Client: The target is the DUF3072 domain-containing protein from Rhodobacterales.

Target sequence: MQEEDPTDKILAFARHVGREGDAPETIARKRGWIDAAGRPTDEGHELLRSIEEQKAQDAVYRLDP

Starting minibinder: SPAAIIRKYLSPLQAIIIIAQLENTIEYIFEEEPKIAKLSPEEAAKALMKNKKMQKAIKKIEKKSPIAAYVQEQLLIMAVEKIKKNQ

Predicted starting complex, target first:
Amino acid sequence: MQEEDPTDKILAFARHVGREGDAPETIARKRGWIDAAGRPTDEGHELLRSIEEQKAQDAVYRLDP
Amino acid sequence: SPAAIIRKYLSPLQAIIIIAQLENTIEYIFEEEPKIAKLSPEEAAKALMKNKKMQKAIKKIEKKSPIAAYVQEQLLIMAVEKIKKNQ
């Protein structure tokens, strides 16, 4: 039932780094994080790995905004 | 290499965020000045550093992440490389 879909995580990130008004799918595709079919690319998976690594380091460095 | 230099100053995630923001501005500039888009990534980065819209974008990034100032050219080179790769 509930899922932590990798594509949804990539799209959420694209929304955060994209401009107001740009569709997250358009941003993610242009940045190479998803392919034309909307599936994560190798770079999309590397992005997700980097996000997870940053979260793991937050407890050590306090890398809050 | 640009990536190795960037890694001395920015985490992988910080670099990804900044490069994505630069790509947004670079694409706009490439539409206005197509001759810049035809340059090598290194030459395009130097031309972009002189562009007023790019200078404004870089100032916004540096206000939030001042250390990015040390790797401006490298970040631009990588952003141009990514745009050309994904065309």

All structures here, and all verdicts on whether a mutation helps binding, are computed rather than measured. How does E27F in the binder fare?

Consultant: It ranks far worse, so the starting design remains the current lead. Glu27, on the binder's second helix, forms salt bridges with the target's Lys30 and Arg31. Phenylalanine cannot pair with those positive charges, which may be why the variant has no reliably predicted binding mode.

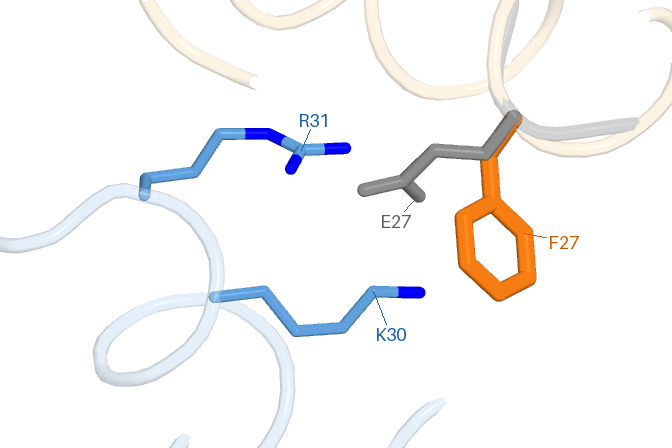
E27F is laid onto the starting design's pose, with the old side chain gray, the new one orange, and target Lys30 and Arg31 blue. Each close-up shows one of several predicted models, with close polar atoms joined by dashes; the text follows the consensus of the predictions, so the two can differ.

Client: What about E27D+Y28D?

Consultant: This variant ranks better and becomes the current lead. Asp27 keeps the salt bridges to target Lys30 and Arg31, while neither tyrosine nor aspartate at binder position 28 makes a lasting contact here. Nearby, binder Ala20 now meets target Val17, and binder Asn24 hydrogen-bonds to that valine's backbone. The helix may sit closer, though this pair alone cannot show which mutation is responsible.

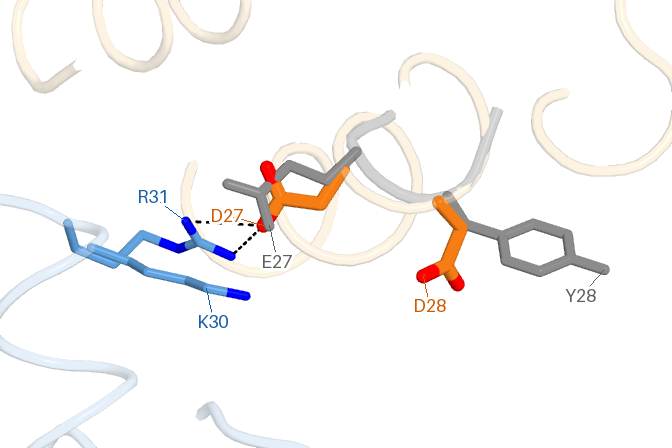
E27D+Y28D is shown with target Lys30 and Arg31.

Client: And E23Q, a helical turn from position 27?

Consultant: It is predicted to be beneficial and is carried forward. Binder Glu23 lies against target Arg31 and forms a salt bridge with it; Gln23 keeps the packing and offers a hydrogen bond instead. With binder Asp27 already pairing with that arginine, a neutral polar neighbor may suit it better than another acid.

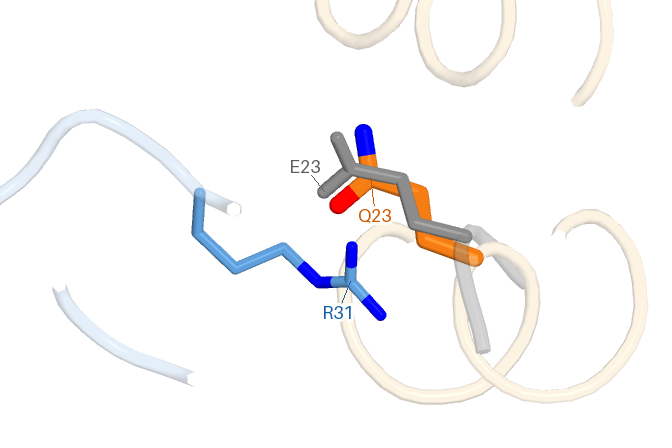
E23Q is shown beside target Arg31.

Client: What does K85L do on the binder's sixth helix?

Consultant: It ranks about the same and is not kept. Lys85 forms a salt bridge with target Glu43, whereas leucine finds no consistent partner. That charge pair therefore seems dispensable.

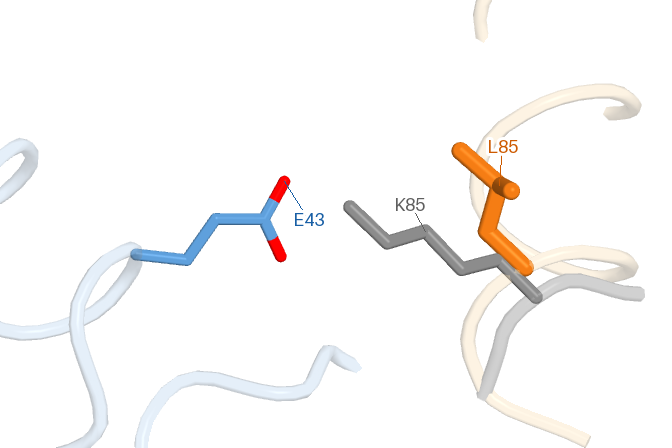
K85L is shown with target Glu43.

Client: Back on the second helix, how does I17T compare?

Consultant: It ranks higher and joins the current lead. Binder Ile17 rests against the target's Phe13 and Val17, which the smaller, more polar threonine only grazes. The contacts do not explain the gain.

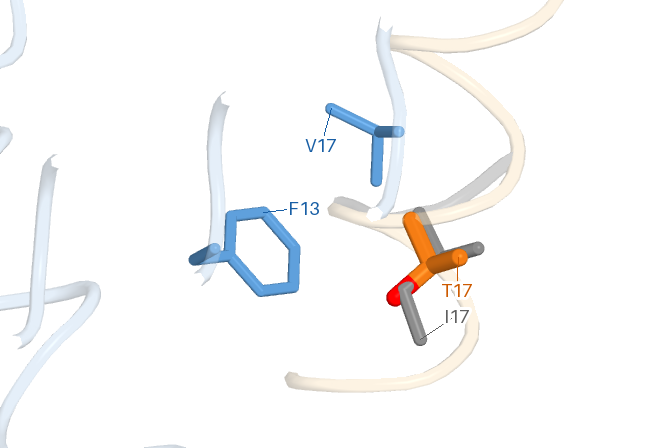
I17T is shown with target Phe13 and Val17.

Client: What happens with P12Q+D27Q?

Consultant: The pair ranks far lower and is set aside. Binder Pro12 hardly reaches target Ser50, while Gln12 hydrogen-bonds to both Ser50 and Glu46 on the target. Gln27, however, trades the salt bridges with target Lys30 and Arg31 for glancing contact. The lost charge is a plausible cause, but the effects are mixed together here.

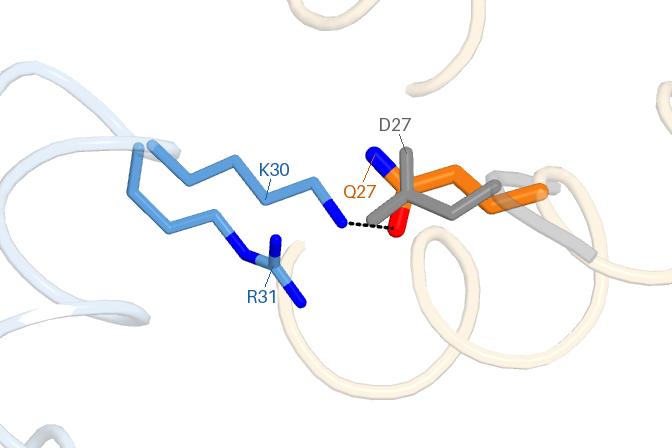
D27Q, from the paired variant, is shown with target Lys30 and Arg31.

Client: And D27Q by itself?

Consultant: It also ranks far worse than the current lead. Without Asp27 pairing with target Lys30 and Arg31, the binder cannot be placed with confidence. This mutation is enough for a large loss, suggesting that a neutral amide cannot replace the acid here. The effect of P12Q alone stays unknown.

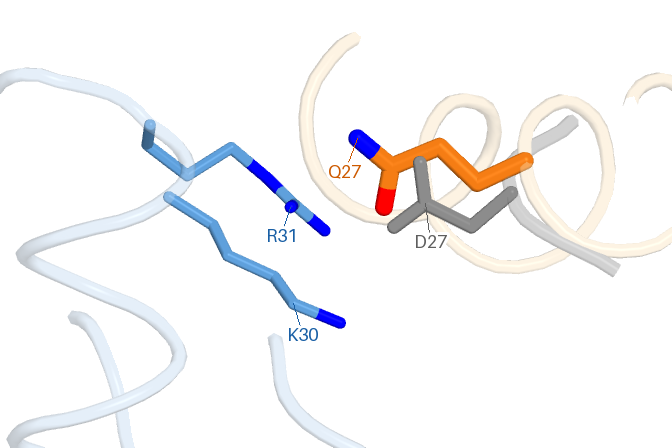
D27Q alone is shown with target Lys30 and Arg31.

Client: How does N24L rank?

Consultant: Far lower, so Asn24 stays. In the current lead, this second-helix residue hydrogen-bonds to the target's Val17 backbone and Arg31, and leans on Arg19 in a target loop. Leucine is similar in size, but its side chain cannot form hydrogen bonds, a likely reason that no dependable complex emerges.

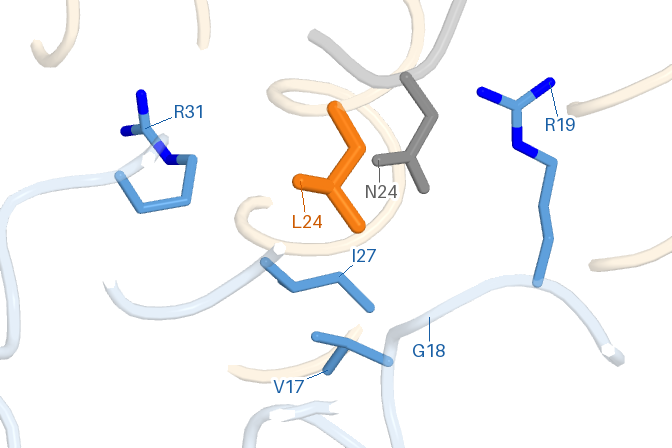
N24L is shown among target Val17, Gly18, Arg19, Ile27 and Arg31.

Client: What is the prediction for I16V?

Consultant: It is predicted to be neutral, and the current lead keeps Ile16. From the second helix, isoleucine nestles against target Phe13 and Leu47; the shorter valine retains only Leu47. A slightly smaller hydrophobic side chain appears to be tolerated.

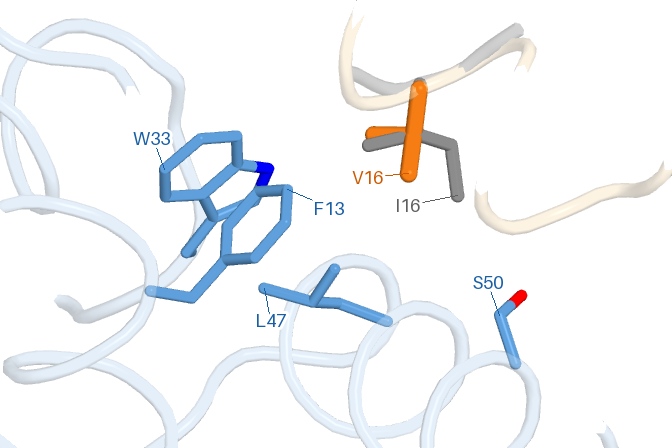
I16V is shown with target Phe13, Trp33, Leu47 and Ser50.

Client: What about N24Q?

Consultant: That variant ranks far worse and is dropped. Gln24 still touches target Arg19 and hydrogen-bonds to target Arg31, but it bonds to the target's Asp22 in place of the Val17 backbone. The amide is the same, so the extra methylene probably carries it past the spot where asparagine fits.

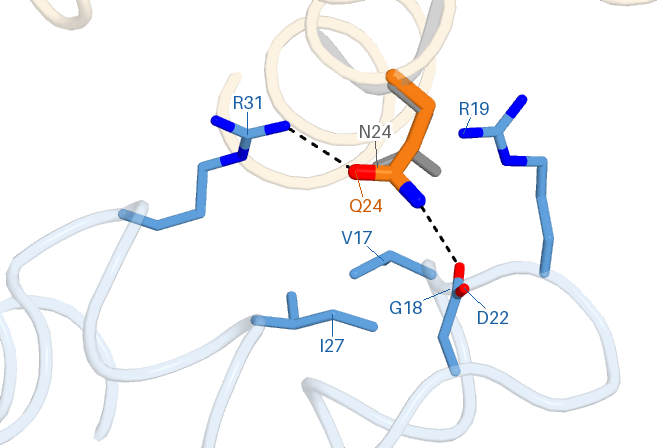
N24Q is shown among target Val17, Gly18, Arg19, Asp22, Ile27 and Arg31.

Client: How does D27E, which restores the starting residue, compare?

Consultant: It ranks worse, so Asp27 is retained. Both acids form salt bridges with target Lys30 and Arg31, so the partners alone do not explain the difference. The shorter aspartate may hold its charge in place with less flexibility. This also suggests that E27D contributes to the gain from E27D+Y28D.

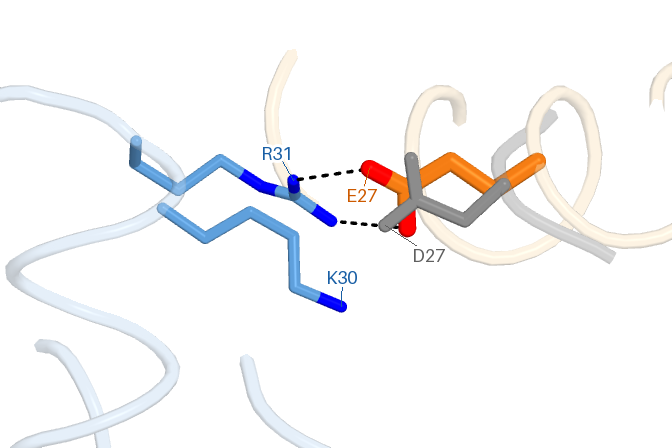
D27E is shown with target Lys30 and Arg31.

Client: And A20P+D27F?

Consultant: Together they are predicted to be strongly deleterious, and neither is adopted. In the current lead, Ala20 tucks against target Val17 and Trp33, and Asp27 pairs with target Lys30 and Arg31; the variant has no trustworthy docked arrangement. Proline could distort the second helix and phenylalanine removes the charge, but their shares of the loss cannot be separated.

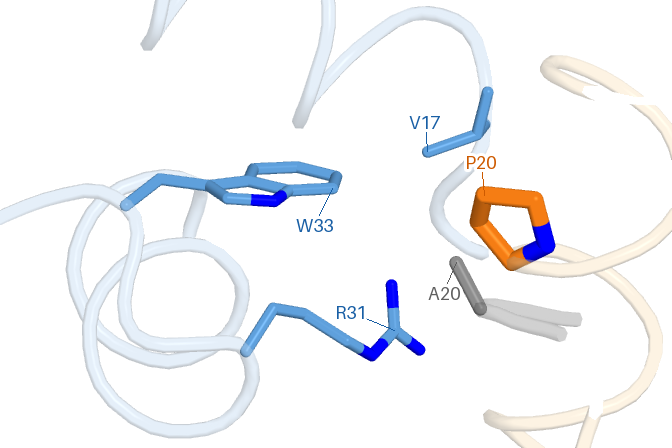
A20P, from the paired variant, is shown with target Val17, Arg31 and Trp33.

Client: What does A20G do on its own?

Consultant: It ranks far lower, leaving the current lead unchanged. Glycine removes the methyl group that sits against target Val17 and Trp33, and the binder's placement becomes uncertain. Lost hydrophobic packing and a more flexible helix could both contribute.

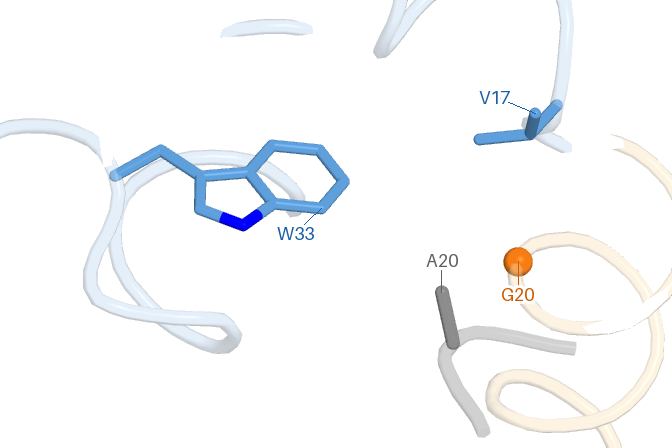
A20G is shown with target Val17 and Trp33.

Client: How about N24Y?

Consultant: It ranks far worse and is not kept. Binder Asn24 links the target's Val17 backbone and Arg31 while touching Arg19, but tyrosine yields no convincing complex. Its ring is probably too bulky to reproduce those hydrogen bonds. Taken with leucine and glutamine, this points to a need for both short reach and polarity.

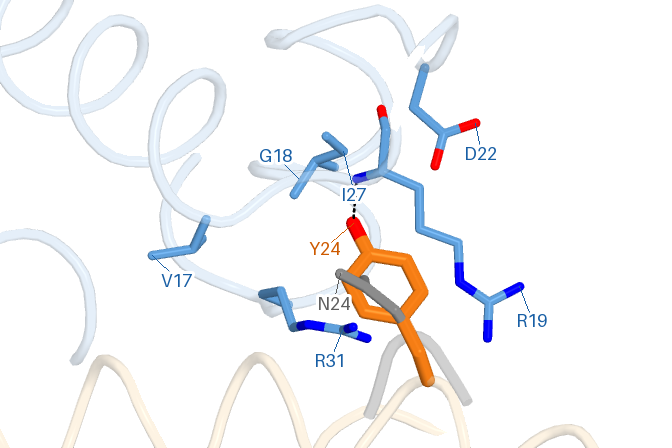
N24Y is shown among target Val17, Gly18, Arg19, Asp22, Ile27 and Arg31.

Client: What happens with N86H, on the sixth helix?

Consultant: The ranking is essentially unchanged, so the current lead keeps Asn86. Histidine preserves the hydrogen bond to the backbone of target Arg31, adds packing against target Arg31 and Gly32, and hydrogen-bonds to target Glu43. These added contacts near the binder's end bring no predicted advantage.

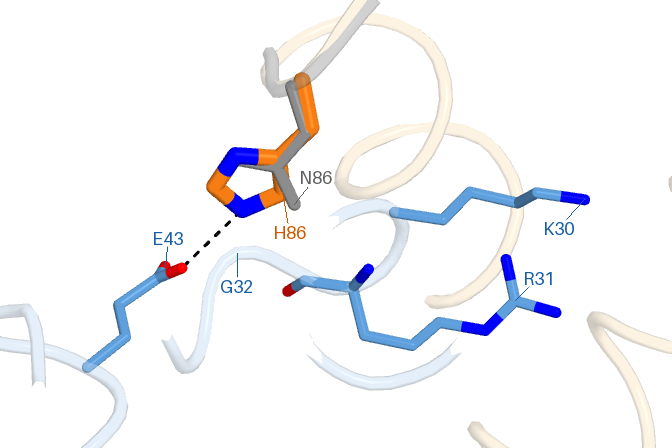
N86H is shown with target Lys30, Arg31, Gly32 and Glu43.

Client: And P12Y+D28W?

Consultant: This variant ranks far lower and is set aside. Binder Tyr12 lies against target Glu46 and Ser50, where proline only brushes the serine. However, Asp28 forms a salt bridge with target Arg19 in the current lead, and Trp28 has no stable partner. Binder Ile16 also loses contact with target Leu47. The missing charge or a shift caused by the bulky rings could be responsible; neither mutation is isolated.

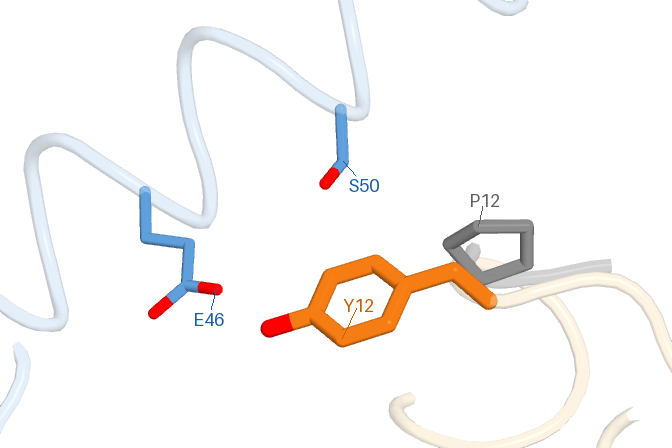
P12Y, from the paired variant, is shown with target Glu46 and Ser50.

Client: Which design ranks highest overall?

Consultant: The one carrying I17T+E23Q+E27D+Y28D. It ranks far better than the start, and its interface is predicted with confidence.

Its sequence is: SPAAIIRKYLSPLQAITIIAQLQNTIDDIFEEEPKIAKLSPEEAAKALMKNKKMQKAIKKIEKKSPIAAYVQEQLLIMAVEKIKKNQ

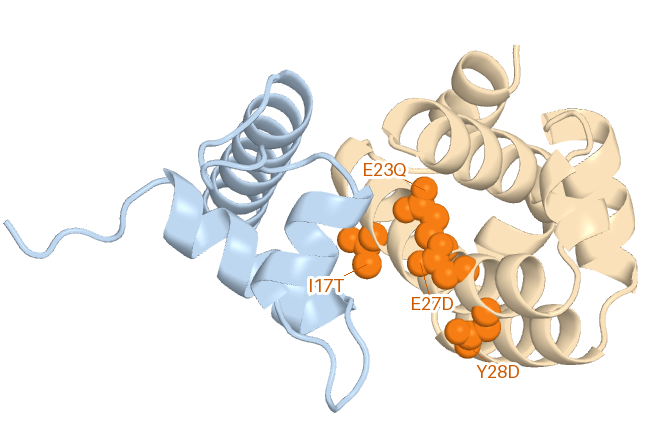
The whole final complex is shown with the target pale blue, the binder pale orange, and side chains that differ from the start as orange spheres.

Client: What does this target want from a binder?

Consultant: The predictions favor an interface carried by the binder's second helix, with a hydrophobic stretch followed by a polar, acidic one. Binder Leu13 sits against target Phe13, Ser50, Ile51 and Gln54. Isoleucine or valine at binder position 16 covers target Leu47, and alanine at 20 fits against target Val17 and Trp33. At binder position 17, threonine is preferred to isoleucine despite making little contact.

Further along, they favor glutamine at 23 against target Arg31, and asparagine at 24 to link that arginine with the target's Val17 backbone. Binder position 27 calls for an acid facing target Lys30 and Arg31, preferably aspartate. Binder Asp28 pairs with target Arg19, although its own contribution is not isolated.

The sixth helix adds Lys82 and Lys85 opposite target Glu43, and Asn86 at the backbone of target Arg31, with positions 85 and 86 tolerating the mutations tried. The predictions argue against removing the charge at binder position 27, putting a longer, aromatic or nonpolar side chain at 24, or trimming Ala20 to glycine.